# Tuning a minibinder against an S4 domain protein

The target is an RNA-binding S4 domain-containing protein from Alphaproteobacteria.

Target sequence: MRLDKWLWHARFFKTRSLATRYIEKSRCRIDGRVVDKAHATVAPGMVLTFALGPKVRVVRVVALGERRGPAPEARSLYEEIEPR

Starting minibinder sequence: SARARRIRELLEKIEVVTGQMIMAKLEMEDAIEMQQAAAEPGSGAAEEYGLPPLSPKERRRLIRRLRRDYKRKKKRLEKRKAALKAQLAEAMAQ

Predicted structure:
């Protein structure tokens, strides 16, 4: 699944356009590597790192999701990893 | 070493504030673009984005508020980033 679509499914961004633009600013990492392509592939088990809100977020992808559902469904798509 | 740990922590905080500044600008721009698209007669954008109907006067007021709120947030974040950079310079100089 595209990185911008997944971030939007997981409700990290209000719109898919915001997710796309954020990724293009080189503000996301997948498994420690900086990503600047919104179409980069996301799969379960990958670890995403991005600064959103007051802290750096580190999340493991649990599922890709079939849609952008309500907040409880979106939260089931990932698990938060405590930053070191 | 404690100094190296302090420098790393300051760099991370600067990175967080930089990301907040980028997001604030993108959110303001996205909201304005959606309102401008919704203002186009026959575009269907208001229905597509689920936006409430606004008069031209109400829309101009909303856009001015979005820009004002962004300018205030940008100013606060710039002050915080400058303070963190000063602390970083201090830590590097010992």
């Amino acid at each position: 699944m595209r990185l911008d679509k997944w971030l939007w499914h997981a409700r990290f961004f209000k719109t898919r356009s915001l997710a796309t633009r954020y990724i293009e600013k080189s503000r996301c990492r997948i498994d420690g590597r900086v990503v600047d392509k919104a179409h980069a592939t996301v799969a379960p088990g990958m670890v995403l790192t991005f600064a959103l809100g007051p802290k750096v977020r580190v999340v493991r992808v649990v599922a890709l999701g079939e849609r952008r559902g309500p907040a409880p469904e979106a939260r089931s798509l990932y698990e938060e990893i405590e930053p070191r | 070493s404690a100094r190296a740990r302090r420098i790393r922590e300051l760099l991370e905080k600067i990175e967080v504030v930089t990301g907040q500044m980028i997001m604030a600008k993108l959110e303001m721009e996205d909201a304005i673009e959606m309102q401008q698209a919704a203002a186009e007669p026959g575009s269907g954008a208001a229905e597509e984005y689920g936006l409430p109907p606004l008069s031209p006067k109400e829309r101009r007021r909303l856009i001015r508020r979005l820009r004002r709120d962004y300018k205030r947030k940008k100013k606060r974040l710039e002050k915080r980033k400058a303070a963190l950079k000063a602390q970083l310079a201090e830590a590097m100089a010992q």

All structures and binding changes described here are computer predictions, not laboratory measurements.

1. What happens when E15W, V16M and T18W are made together? In the starting binder, Glu15 forms a salt bridge and a backbone hydrogen bond with target Arg27, Val16 rests against target Pro54 and Lys55, and Thr18 grazes Arg27. Result: Predicted affinity falls, and the model finds no reliable placement for the mutant. The lost charge pair or the added bulk could be responsible, but the replacements cannot be judged separately.

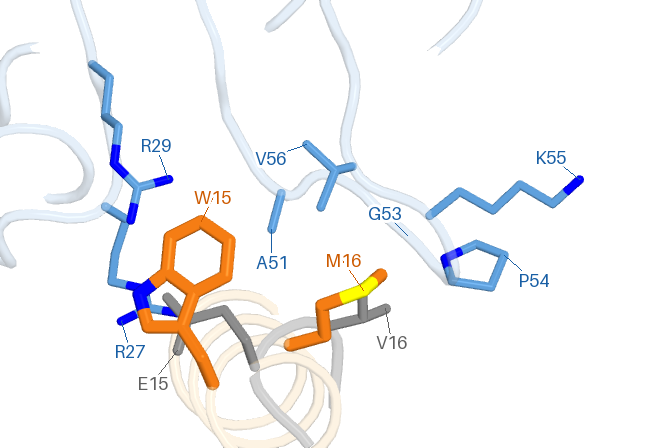
E15W and V16M near target Arg27, Pro54 and Lys55, with old side chains in gray, new ones in orange and target residues in blue. Dashes in these pictures mark polar contacts in a single prediction; the text counts only contacts that most of the models share.

2. How does E33Y compare with the starting design? Binder Glu33 makes a salt bridge with target Arg21. Result: The replacement is predicted to be damaging, and the binding mode becomes uncertain. Tyrosine can stack against arginine, but it has no negative charge, which is probably what this site favors.

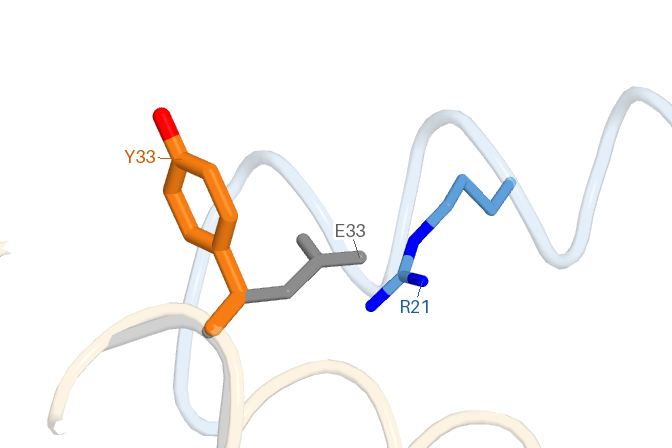
E33Y beside target Arg21.

3. What does E15T do on its own? It puts a short, neutral side chain in place of the binder glutamate paired with target Arg27. Result: Predicted affinity falls sharply, with no dependable model of the complex. Threonine has neither the charge nor the reach for a salt bridge, which suggests that this pairing matters.

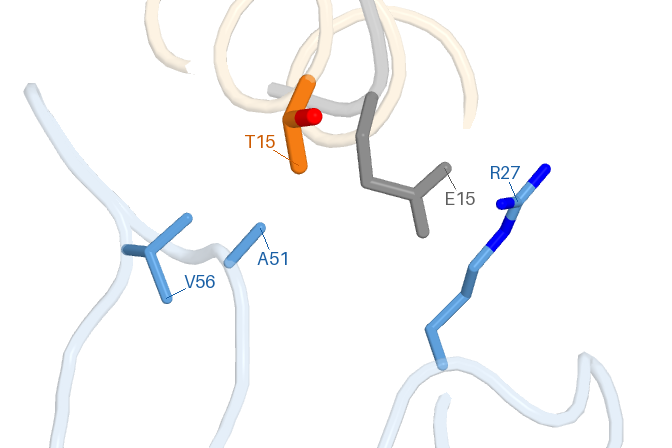
E15T with target Arg27, Ala51 and Val56.

4. How does the combination G19Q, Q20Y and D30Q fare? Binder Gly19 lies at the edge of target Arg27, and Gln20 hydrogen bonds to the backbone of target Gly53. Binder Asp30 hydrogen bonds to target Thr15 and leans on target Leu18. Result: By the model, this mutant is far less likely to bind, and its position is unresolved. Crowding or disrupted hydrogen bonds are plausible causes, though no single replacement can be blamed. The starting sequence remains the working design.

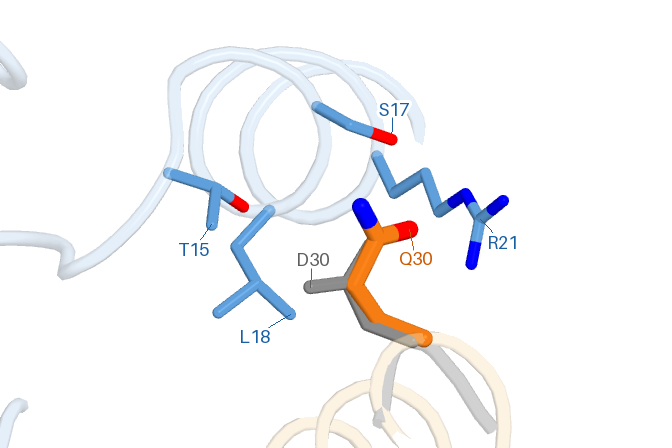
D30Q, overlaid on the working design's pose, with target Thr15, Ser17, Leu18 and Arg21.

5. What about G19S alone? Binder Gly19 has no side chain and only skims target Arg27. Result: Predicted affinity rises greatly, and this becomes the working design. Ser19 hydrogen bonds to target Tyr22 and Arg27 and nestles against target Ala51. A small hydroxyl side chain seems to fill a gap while finding polar partners. That apparently outweighs losses elsewhere: binder Glu15 gives up its backbone hydrogen bond to Arg27, and binder Met23 its contact with target Leu52.

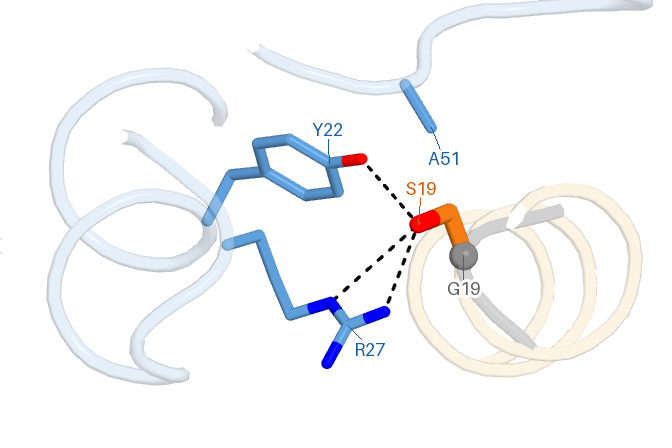
G19S among target Tyr22, Arg27 and Ala51.

6. What is the effect of I22E? Binder Ile22 lies against target Tyr22, Lys25 and Arg27. Result: The replacement is predicted to be very damaging, and the model cannot settle on a complex. An acid might seem a natural partner for lysine and arginine, but both have long hydrocarbon stems. Those stems and the tyrosine ring probably make this a site for a nonpolar side chain.

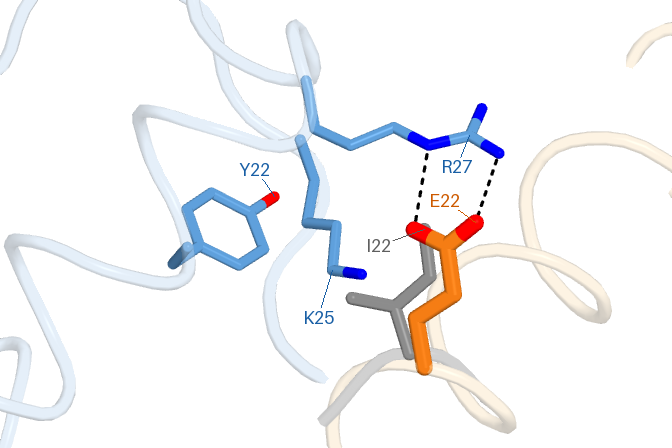
I22E facing target Tyr22, Lys25 and Arg27.

7. Does lengthening an acid with D30E matter? In the working design, binder Asp30 touches target Leu18 but no longer hydrogen bonds to target Thr15. Result: The mutant is more likely to bind, by the model, and D30E is carried forward. Glu30 hydrogen bonds to Thr15 and sits against both Thr15 and Leu18. The extra methylene probably brings the carboxylate within comfortable reach of the threonine.

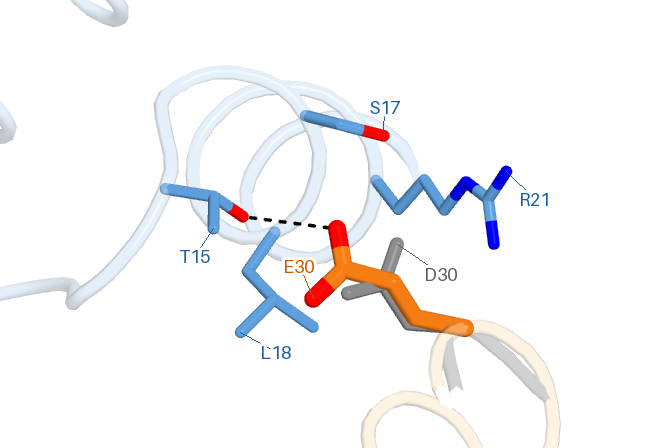
D30E near target Thr15, Ser17, Leu18 and Arg21.

8. What follows from combining S19Q, E29Q and E30M? Binder Ser19 hydrogen bonds to target Tyr22 and Arg27, while Glu29 brushes target Arg21. Binder Glu30 engages target Thr15 and Leu18. Result: Predicted affinity drops steeply, and the binder docks differently. Gln19 now meets target Arg60, Met30 lies on target Thr49, Phe50 and Val56, and Gln29 has no lasting partner. Replacing the polar anchors at 19 and 30 together may be what dislodges the helix.

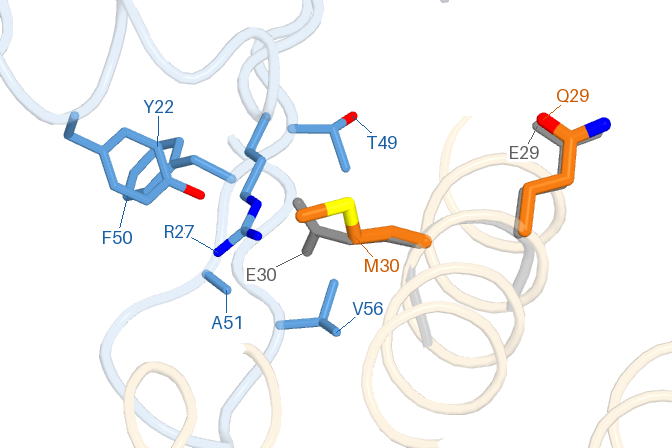
E30M and E29Q, with the two binders overlaid, near target Thr49, Phe50 and Val56.

9. How does an aromatic ring perform in M23F? Binder Met23 is tucked against target Phe13 and Tyr22. Result: The mutant is less likely to bind, by the model. Phe23 keeps the Phe13 contact and reaches target Leu52 but loses Tyr22, while binder Leu26 picks up target Lys25. A rigid ring may follow the contours of this hydrophobic patch less well than flexible methionine.

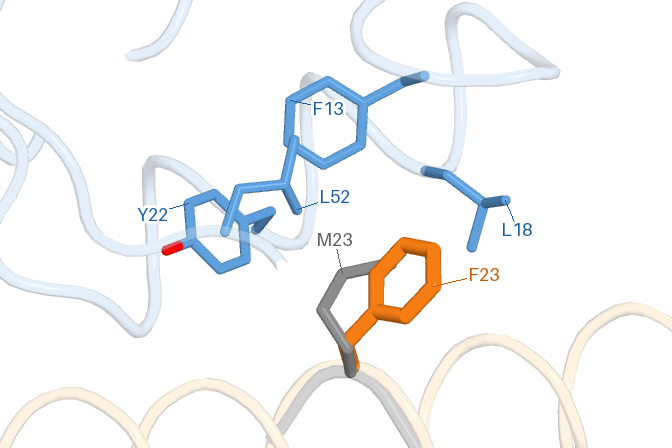
M23F with target Phe13, Leu18, Tyr22 and Leu52.

10. And M23S, at the same position? Here a small polar residue replaces the binder methionine that contacts target Phe13 and Tyr22. Result: Predicted affinity falls a long way, and no trustworthy binding mode emerges. Serine presumably leaves the aromatic patch uncovered. Together with M23F, this suggests a need for both nonpolar bulk and a suitable shape.

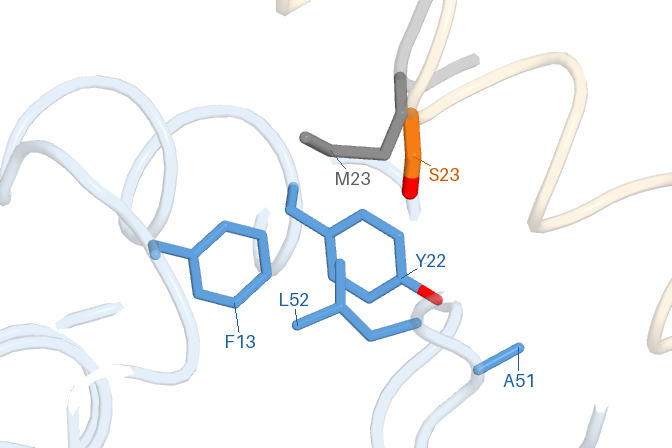
M23S with target Phe13, Tyr22, Ala51 and Leu52.

11. What does the added methyl group of S19T do? Binder Ser19 fits against target Tyr22 and Ala51, hydrogen bonding to Tyr22 and target Arg27. Result: This small replacement is predicted to be highly damaging. Thr19 still touches Tyr22 and Ala51, but the hydrogen bonds are gone. In a tight space, the branched side chain may be unable to turn its hydroxyl toward those partners.

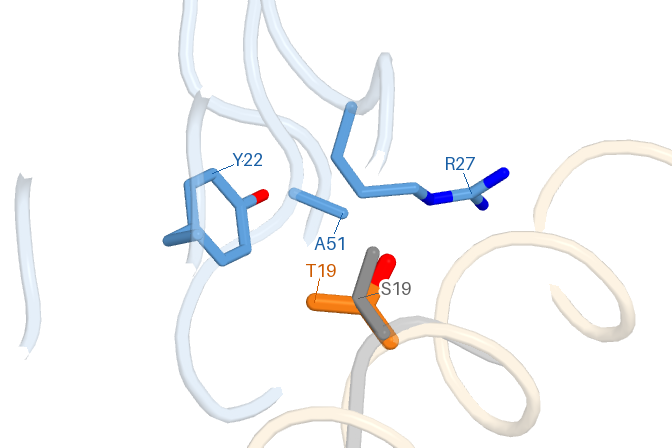
S19T among target Tyr22, Arg27 and Ala51.

12. How do T18V, E29D and L51K act together? Binder Thr18 and Glu29 make only glancing contact with target Arg27 and Arg21, respectively. Binder Leu51 sits in a loop with no consistent target contact. Result: The set is predicted to be advantageous, and all three replacements enter the working design. The new residues remain just as peripheral, so their own contacts do not explain the gain, and none can be singled out. Nearby, binder Ser19 trades its hydrogen bond with Arg27 for one with the backbone of target Ala51, and binder Ile22 regains contact with target Tyr22.

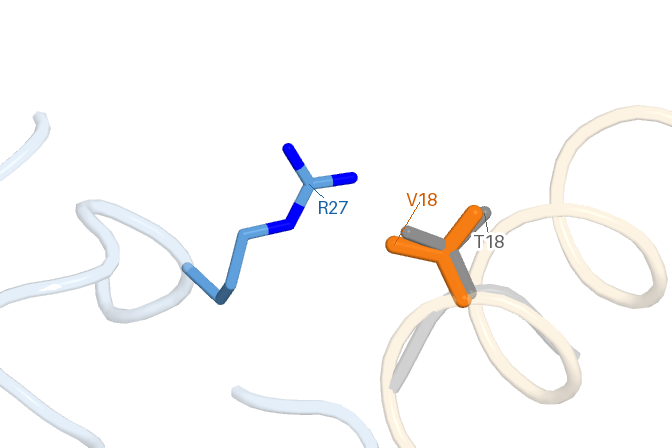
T18V beside target Arg27.

13. What happens with S19Y? Binder Ser19 now hydrogen bonds to target Tyr22 and the backbone of target Ala51, fitting closely against both residues. Result: By the model, binding becomes much less likely, and the mutant has no well-defined place on the target. Tyrosine retains a hydroxyl, but carries it on a ring that is probably far too large for this space.

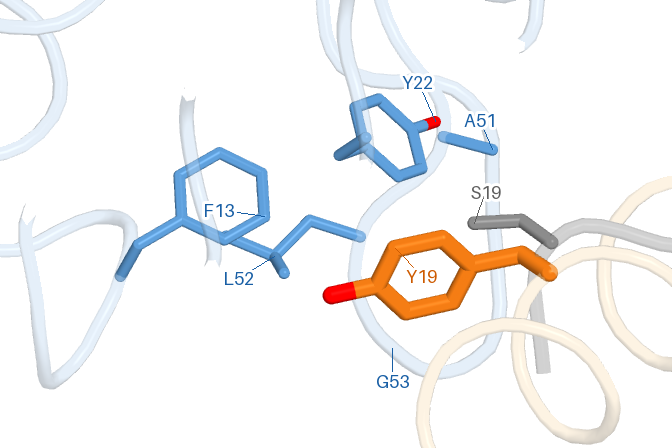
S19Y near target Phe13, Tyr22, Ala51, Leu52 and Gly53.

14. How does E30D, a return to aspartate, behave in this background? Binder Glu30 hydrogen bonds to target Thr15 and rests on target Leu18. Result: Predicted affinity falls. Asp30 only grazes Thr15, Leu18 and target Arg21, and the hydrogen bond disappears. Since the charge is the same, length is the likely difference, in agreement with mutant 7.

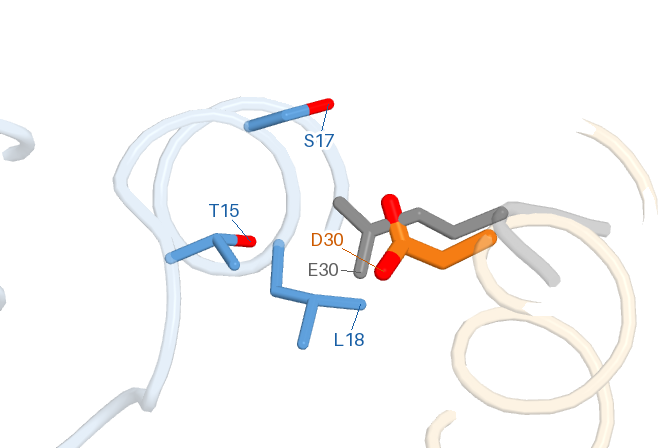
E30D with target Thr15, Ser17 and Leu18.

15. What does a larger hydrophobic residue do in L26F? Binder Leu26 lies across target Arg21 and Tyr22. Result: The model rates this mutant far less likely to bind. Phe26 keeps Arg21 but contacts target Lys25 in place of Tyr22, and binder Ile22 also loses Tyr22. The ring seems to disturb the close packing around that tyrosine.

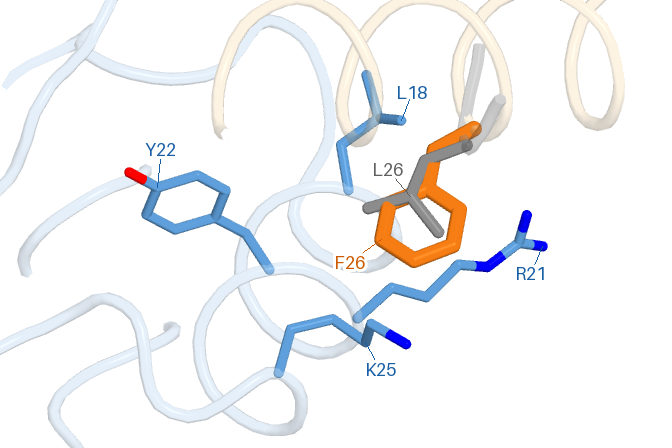
L26F with target Leu18, Arg21, Tyr22 and Lys25.

16. How does E30M fare by itself? Methionine is about as long as the binder glutamate that contacts target Thr15 and Leu18, but it is nonpolar. Result: Predicted affinity declines severely. Met30 touches target Ser17, Leu18 and Arg21, and binder Met23 and Leu26 also reach Leu18. However, the Thr15 hydrogen bond is lost, as is the packing of binder Ser19 against target Tyr22. Extra nonpolar contact apparently cannot substitute for a well-placed carboxylate.

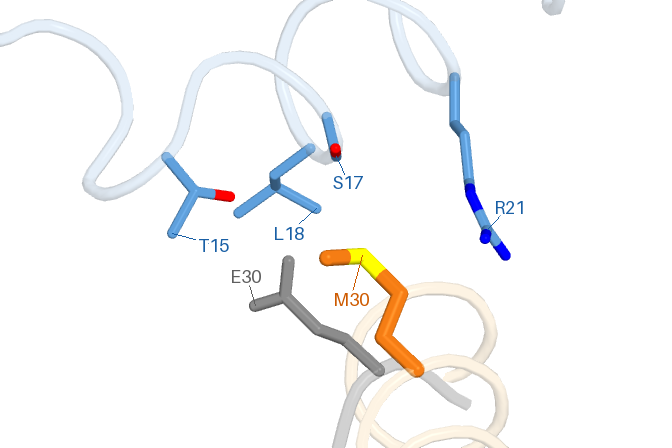
E30M with target Thr15, Ser17, Leu18 and Arg21.

17. Does shortening an acid with E27D matter? Binder Glu27 leans against target Leu18. Result: The replacement is predicted to be strongly damaging, and the docking becomes unreliable. Aspartate offers less hydrocarbon to the leucine and is less favorable in a helix. Either could contribute, though this modest contact does not fully explain so large an effect.

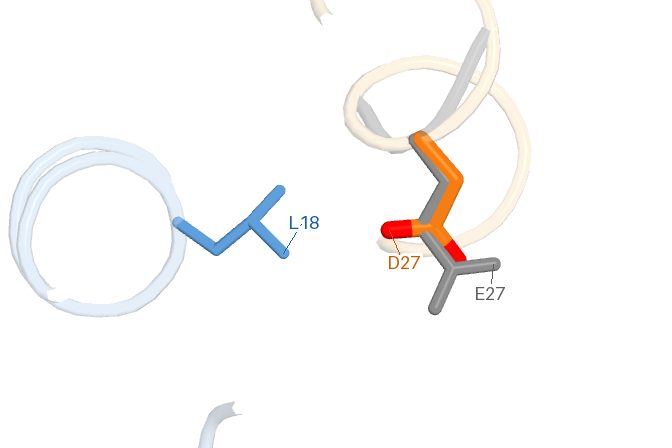
E27D, overlaid on the working design's pose, beside target Leu18.

The best design overall is mutant 12, which carries T18V, G19S, E29D, D30E and L51K. Its modelled interface is confident, and its predicted affinity is far above that of the starting binder.

Final sequence: SARARRIRELLEKIEVVVSQMIMAKLEMDEAIEMQQAAAEPGSGAAEEYGKPPLSPKERRRLIRRLRRDYKRKKKRLEKRKAALKAQLAEAMAQ

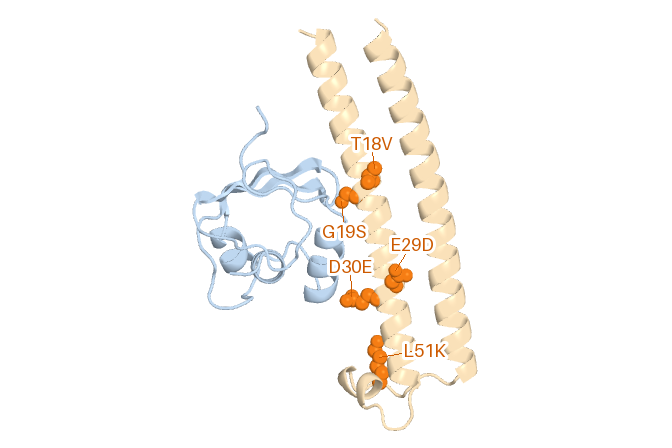
The final complex, with the target in pale blue, the binder in pale orange and side chains that differ from the start as orange spheres.

For this target, the predictions favor a binder whose first helix presents a nonpolar center flanked by acids. Binder Ile22, Met23 and Leu26 surround target Tyr22, with Met23 also covering target Phe13 and Leu52. Beside them, binder position 19 does best with serine, small enough to fit and able to hydrogen bond to Tyr22 and the target Ala51 backbone.

Glutamate is the favored choice at binder positions 15 and 33, for salt bridges with target Arg27 and Arg21, at 30 for a hydrogen bond to target Thr15, and at 27 for contact with target Leu18. Binder Glu12, Val16 and Gln20 contact the target stretch from Gly53 to Val56, though none is tested alone.

The predictions argue against residues larger than serine at binder position 19, an acid at 22, a small polar residue at 23, and phenylalanine at 23 or 26. They also disfavor removing the charge at 15, 30 or 33, and shortening the acid at 27 or 30.